# Nanobody substitutions against a Xanthomonadaceae HMA domain

The nanobody covers a surface made of an acidic helix, a proline-containing loop and neighbouring strands that mix hydrophobic and charged side chains. This surface belongs to an HMA domain-containing protein from Xanthomonadaceae. All structures and outcomes here are model predictions, untested by experiment.

Target sequence: MTQFRISLSGTAPDLQVLEDALQDADPSVLLDIEPLSRVLRISTLLDEHSLLPALGRGGLSISAAQLERVPSECCGGCGG

Starting nanobody: QVQLQESGGGLVEAGGSLRLSCLGSGLTLSGYIIGWFRQAPGKEREFVASIGSSGRRTNYADSVKGRFTISRDNAKNTVYLQMSSLKPEDTAVYYCAGFLGGHPLVWGQGTQVTVSS

Structure prediction before any mutation:
């Protein structure tokens, strides 16, 4: 699983539309929008080339430059 | 502190059933995607099932489809994984996880499921 971050600079996307589009592409996806920072966070099996079109279908058209790949933040079996 | 805590694991014979619970503390799980993942010794963690933020949509890995059911009880702040027709290859530590408002991706500590043949 790879984590991605996208800083939202305008109107927030419809999370239900975005969630549906991403889950169609990757049923394992986890996502939310951090309300204070307005950062969309995504954990997915998709690579950038597959993720960008899925985001577009969900109403979020961005460039690869806007998509930040996050280094692993967990150590093994996180939470324990 | 925002935490997820799994429970309900144990030893069960093949063909048996278990229900796992994922209890949220420090925030309400309603409105977040919650996923179940599992990791067998020497293998990578793999997706099992997820329930959408509204609770309307569920997703399953092909290997468990038709045998496992994910559900949500918002009054108890808990997500369940009902496992049926268990097989020895389902043996793993099961984790629930989610992005839970302002925190790094949260994982539970895991609960061991062992299926004997």

Numbering runs sequentially along each chain, without an antibody scheme. The nanobody's CDR2 faces the target helix from Gln16 to Asp24, its framework meets target Pro27, Ser28 and Leu30, and its CDR3 lies across the strands bearing target Asp32 and Arg41. Each mutant is made from the best design so far, the incumbent, and compared with it.

## Ile33 to Lys, Ser53 to Arg

Binder Ile33 in CDR1 rests against target Glu19, Leu30 and Leu31, while Ser53 in CDR2 hydrogen-bonds to target Gln16 and Glu19. The mutant comes out far behind in the prediction, with no reliable placement on the target. Positive charge might seem to suit Glu19, but these long side chains probably disrupt a close fit.

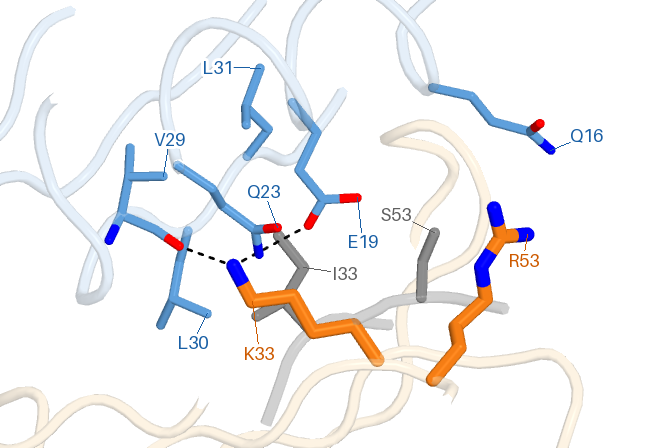
Ile33 to Lys and Ser53 to Arg near target Gln16, Glu19, Leu30 and Leu31, with old side chains gray, new ones orange and target residues blue. These views use one predicted model apiece and draw its polar contacts as dashes; the text follows the consensus of the predictions, so the two can differ.

## Ile33 to Pro, Gly102 to Arg

Binder Ile33 spans target Glu19 and the leucine pair, and Gly102 in CDR3 grazes target Glu34 and Arg41. Predicted binding is much weaker. Pro33 meets Leu30 and Asp32 but leaves Glu19 and Leu31, and Arg102 leans on Glu34 without a salt bridge. The binder gains hydrogen bonds from Asn59 and Gly101 but loses those from Ser50 to target Pro27 and Ser53 to Gln16, suggesting a shifted fit.

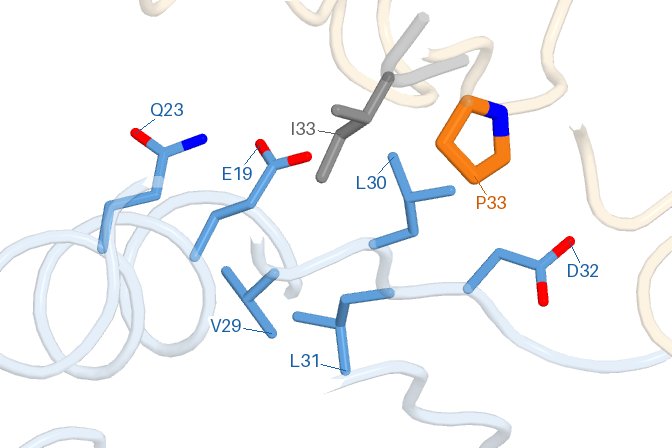
Ile33 to Pro beside target Glu19, Leu30, Leu31 and Asp32.

## Ser53 to His, Leu105 to Ile

Binder Ser53 bonds to target Gln16 and Glu19, whereas Leu105 in CDR3 only brushes target Gln3, Leu30 and Ser43. This mutant underperforms badly in silico and finds no dependable binding position. Histidine, like arginine, may be too large for the serine's site, though Ile105 could contribute.

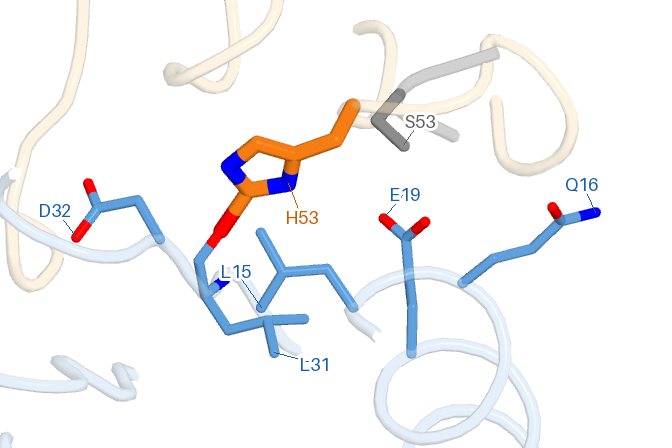
Ser53 to His near target Gln16 and Glu19.

## Ile33 to Val, Gly98 to Asp

Both binder positions border target Leu30, Ile33 closely and Gly98 in CDR3 only marginally. The pair is far inferior by the score. Val33 keeps Glu19 but loses both leucines, and Asp98 makes little contact. A carboxylate beside a leucine is plausibly costly, but this mutant cannot separate that from the shorter valine.

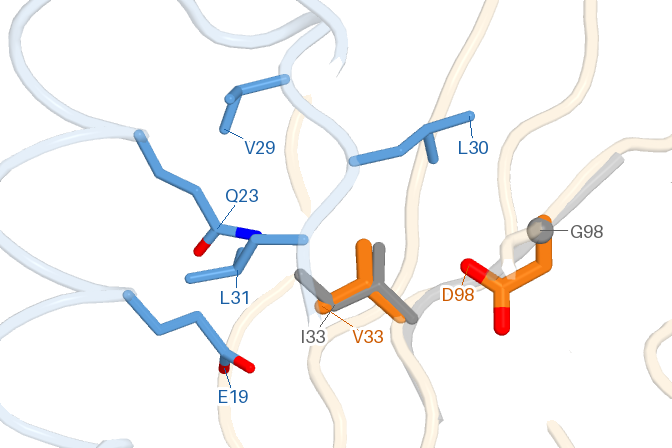
Ile33 to Val and Gly98 to Asp around target Glu19, Leu30 and Leu31.

## Leu100 to Phe

Binder Leu100 in CDR3 has only glancing contact with target Asp32 and Arg41. The mutant is predicted to bind more tightly and becomes the incumbent. Phe100 is just as peripheral, so its contacts do not explain the gain.

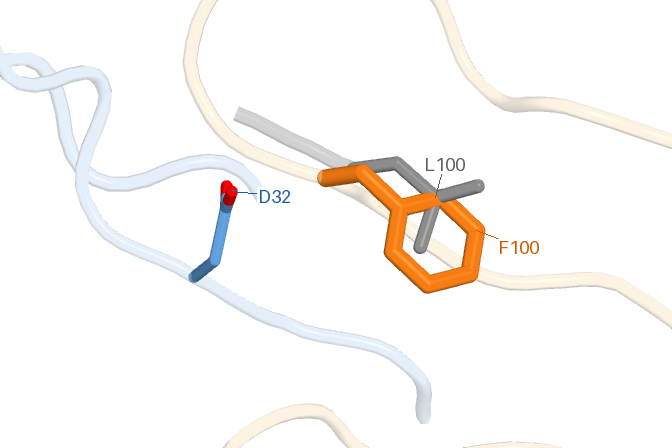
Leu100 to Phe beside target Asp32.

## Gly35 to Phe

Binder Gly35, at the end of CDR1, lies just within reach of target Leu30. The substitution leaves the design far behind in the prediction, and the complex cannot be modelled with confidence. Having no side chain here probably leaves room for Leu30, room that a phenyl ring would take up.

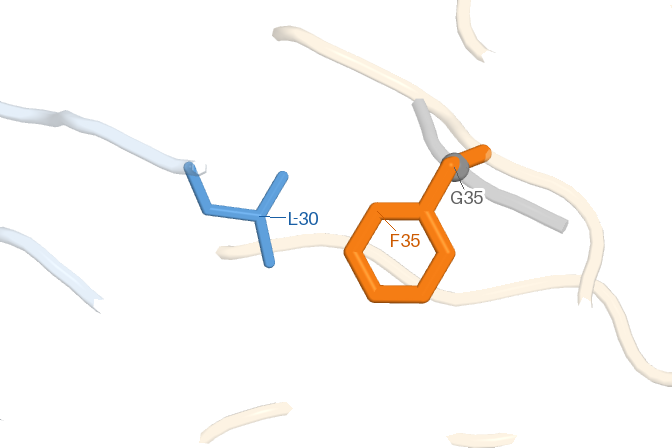
Gly35 to Phe next to target Leu30.

## Gly35 to Leu, Gly98 to Asn

Both binder glycines lightly touch target Leu30. Predicted binding is much weaker, and no convincing arrangement of the chains emerges. Crowding around Leu30 would fit the earlier mutants at both positions, although either substitution could be responsible here.

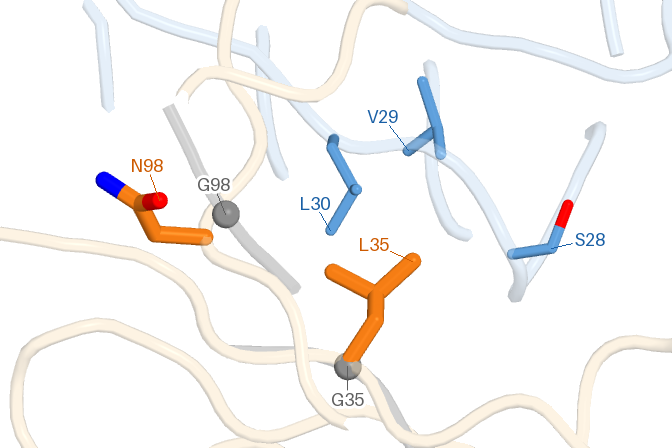
Gly35 to Leu and Gly98 to Asn near target Ser28, Val29 and Leu30, overlaid on the incumbent's pose.

## Asn59 to Tyr, Gly98 to Ile

In the incumbent, binder Asn59 in CDR2 hydrogen-bonds to target Gln23 and lies against it and Pro27, while Gly98 skims target Leu30. The mutant is heavily inferior by the score, and its position on the target is uncertain. Charged, polar and hydrophobic replacements for Gly98 have now all accompanied large losses, hinting at a limit on size, though Tyr59 may also interfere.

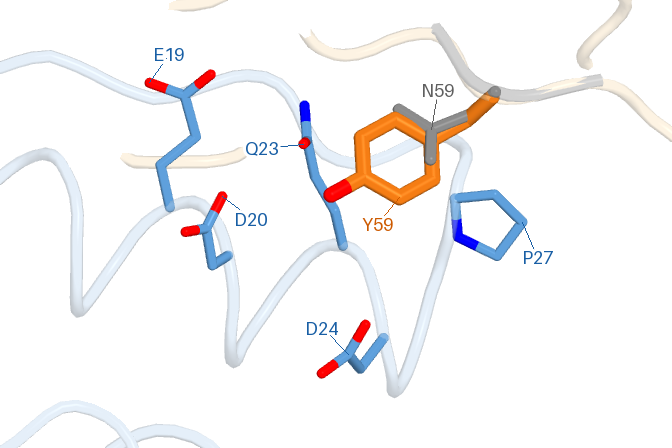
Asn59 to Tyr near target Gln23 and Pro27, superposed on the incumbent's pose.

## Ile33 to Glu, Arg57 to Ser

Binder Ile33 adjoins target Glu19, Leu30 and Leu31. Arg57 in CDR2 forms salt bridges with target Asp20 and Asp24 and hydrogen-bonds to Gln23. The mutant underperforms by a wide margin in silico, yielding no trustworthy complex. The likely cause is electrostatic, since it both removes a positive partner for the acidic helix and puts a negative charge beside Glu19.

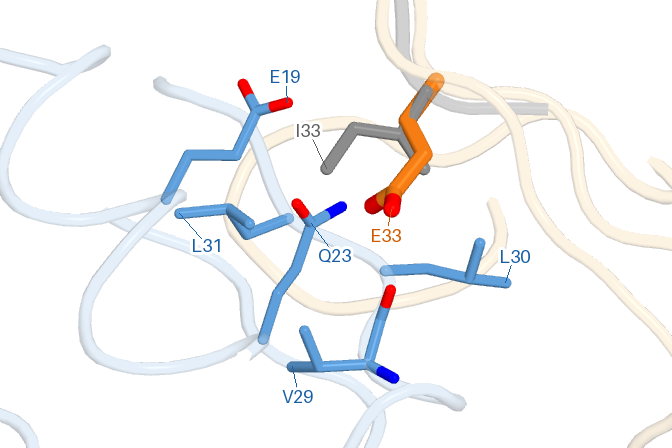
Ile33 to Glu near target Glu19, Leu30 and Leu31, laid onto the incumbent's pose.

## Ser54 to Thr

Binder Ser54 in CDR2 makes only slight contact with target Gln16. Predicted binding is essentially unchanged, and the incumbent stays. Thr54 also just grazes Gln16, so the extra methyl group apparently neither helps nor obstructs.

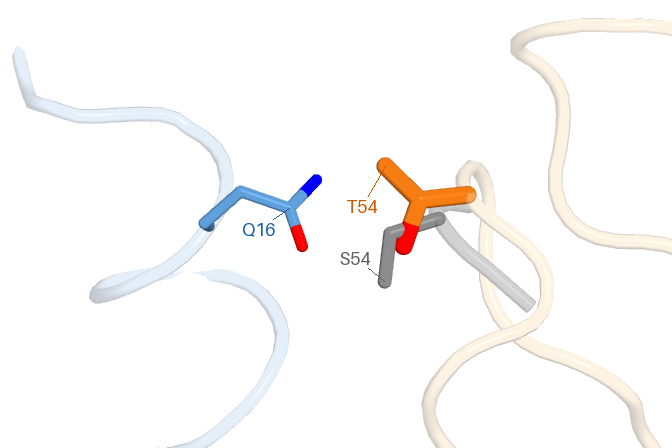
Ser54 to Thr beside target Gln16.

## Ile33 to Val

Binder Ile33, which contacts target Glu19, Leu30 and Leu31, now changes alone. The mutant comes out about level in the prediction and is not carried forward. Val33 retains Glu19 and Leu30 while giving up Leu31, so a smaller branched hydrophobe seems sufficient. This points to Asp98 as the main liability in the earlier pairing, although that mutant predates Phe100.

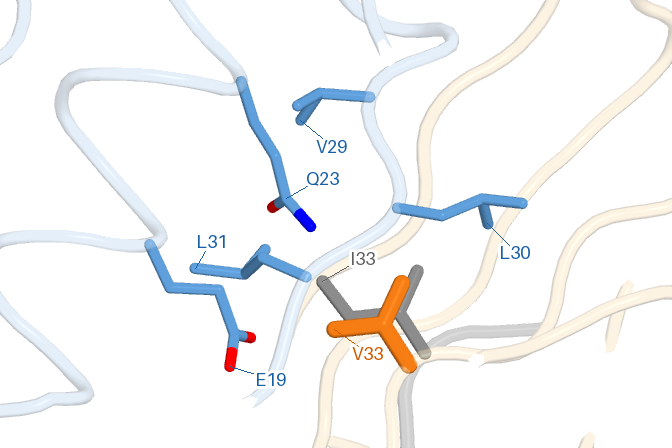
Ile33 to Val among target Glu19, Leu30 and Leu31.

## Gly101 to Ala, His103 to Gln

These binder CDR3 residues make backbone hydrogen bonds, Gly101 to target Asp32 and His103 to target Arg41. The mutant outperforms the incumbent in silico and replaces it. Ala101 trades the Asp32 bond for contact with target Pro35, Gln103 keeps the Arg41 bond, and the backbone of binder Phe100 now bonds to Arg41 too. A small nonpolar contact and a better-seated loop may explain the gain, but neither substitution is tested alone.

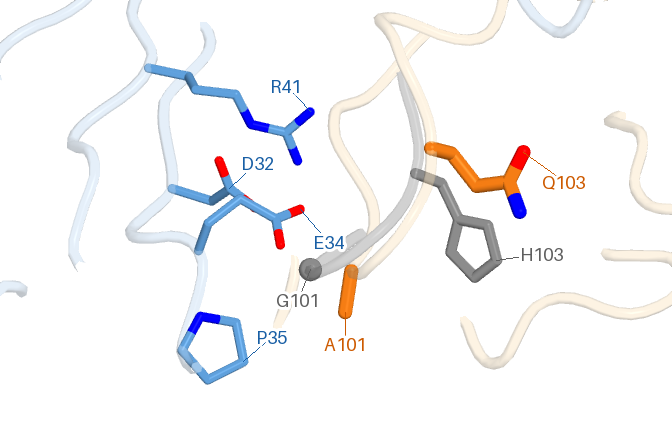
Gly101 to Ala and His103 to Gln with target Asp32, Glu34, Pro35 and Arg41.

## Ile33 to Leu, Gly102 to Ser

Binder Ile33 sits against target Glu19 and both leucines, and the backbone of Gly102 now hydrogen-bonds to target Glu34. The mutant is predicted to bind more weakly. Leu33 loses Leu31, Ser102 loses the Glu34 bond, and a backbone bond to target Arg41 passes from binder Phe100 to Ala101. Because Val33 gave up Leu31 without penalty, a disturbed CDR3 is the likelier explanation, though leucine's shape may also matter.

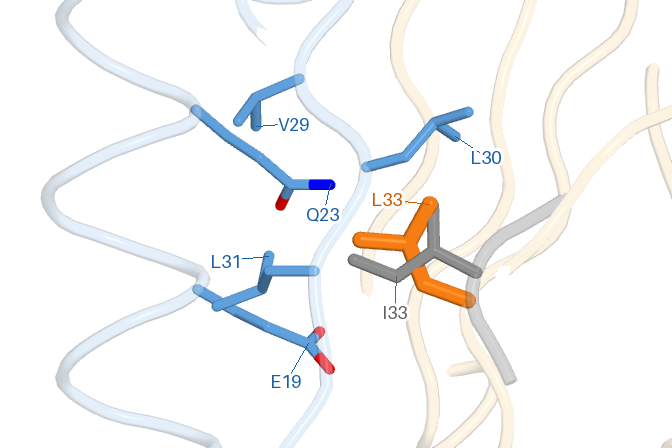
Ile33 to Leu beside target Glu19, Leu30 and Leu31.

## Asn59 to Phe, Phe99 to Gln

Binder Asn59 lies against target Gln23 and Pro27. Phe99 in CDR3 spreads over target Leu30, Leu31, Asp32, Arg41, Ile42 and Ser43. The result is inferior by the score. Phe59 keeps the same neighbours, while Gln99 hydrogen-bonds to target Gln3 and Ser43 but leaves Asp32 and Ile42. Binder Arg57 also loses Gln23, and Phe100 its bond to Arg41. The new polar bonds may not repay the lost aromatic packing, though Phe59 could share the cost.

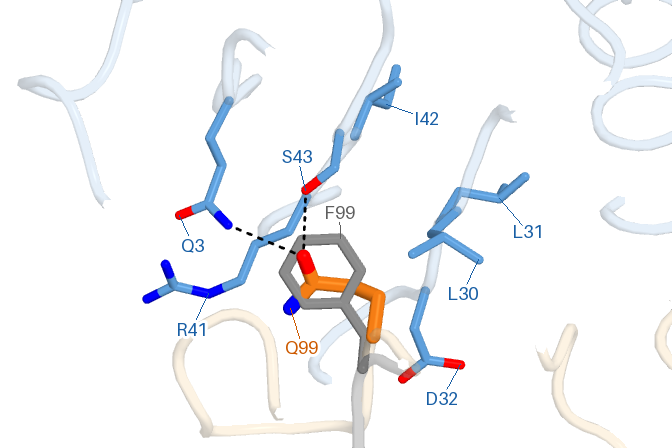
Phe99 to Gln among target Gln3, Leu30, Leu31, Asp32, Arg41, Ile42 and Ser43.

## Asn59 to Thr, Pro104 to Tyr

Binder Asn59 contacts target Gln23 and Pro27, and Pro104 in CDR3 sits at the fringe of target Arg41. The prediction puts this mutant far behind. Thr59 adds a hydrogen bond to the Pro27 backbone and Tyr104 rests on Arg41, yet binder Phe100 and Gln103 both lose their backbone bonds to that arginine. The proline may hold the loop in the shape those bonds require.

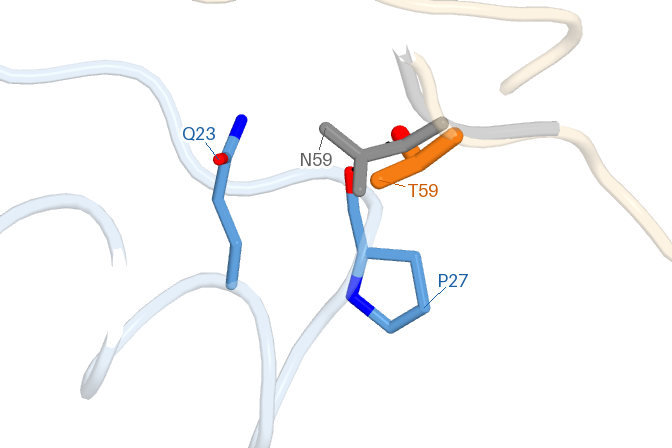
Asn59 to Thr beside target Gln23 and Pro27.

## Asn59 to Gln, Ala97 to Pro

Binder Asn59 again starts against target Gln23 and Pro27, while Ala97, at the base of CDR3, scarcely reaches target Leu30. Predicted binding is much weaker. Both new residues keep similar contacts, and binder Tyr32 gains target Leu15, Leu31 and Asp32, but Arg57 loses its hydrogen bond to Gln23 and Gln103 its bond to Arg41. Proline may distort the strand leading into CDR3, and Gln59 may unsettle Arg57.

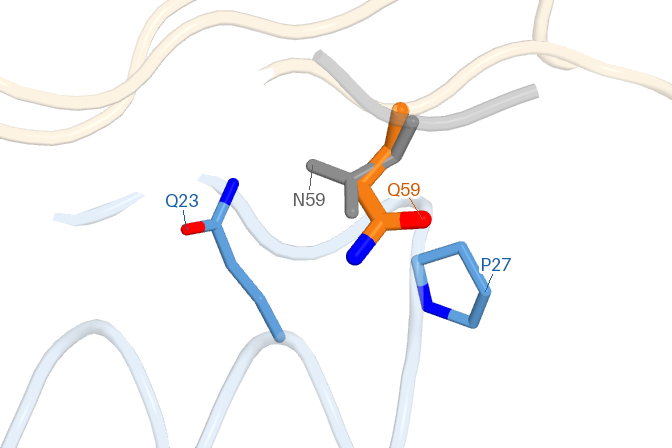
Asn59 to Gln next to target Gln23 and Pro27.

## What this target wants from a binder

The best design carries Leu100 to Phe, Gly101 to Ala and His103 to Gln, all in CDR3. It comes out ahead of the start in the prediction, with a confidently modelled interface.

Final nanobody: QVQLQESGGGLVEAGGSLRLSCLGSGLTLSGYIIGWFRQAPGKEREFVASIGSSGRRTNYADSVKGRFTISRDNAKNTVYLQMSSLKPEDTAVYYCAGFFAGQPLVWGQGTQVTVSS

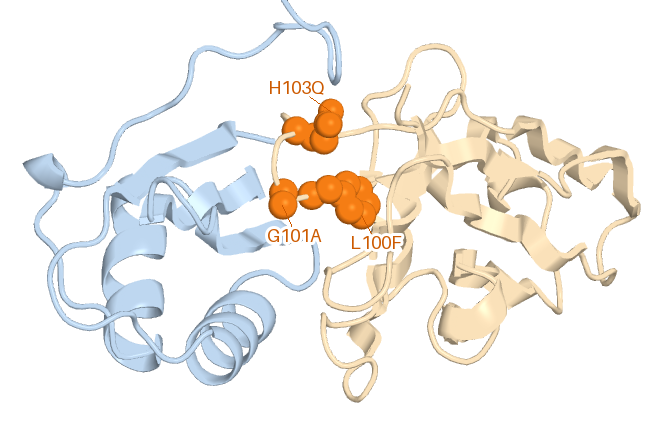
The final complex, with the target pale blue, the binder pale orange and side chains that differ from the start as orange spheres.

Around target Leu30, the predictions favor hydrophobic packing with room for the leucine: binder Ile33 or Val33, Phe37, a broad aromatic at 99, and glycine at 35 and 98. Along the acidic helix, they favor a small hydrogen-bonding Ser53 for target Gln16 and Glu19, and a positive Arg57 for Asp20 and Asp24. Binder Phe47, Ser50 and Asn59 meet target Pro27, and no mutant replacing Asn59 comes out ahead.

In CDR3, the favored run is Phe100, Ala101, Gly102, Gln103 and Pro104, which touches target Pro35 and offers backbone hydrogen bonds to Glu34 and Arg41. The predictions argue against bulk at binder positions 35, 53 and 98, charge at 33, proline at 33 or 97, and changes that cost the loop its bonds to Arg41. Apart from the case of Gly35, these cautions rest on paired substitutions and remain inferences.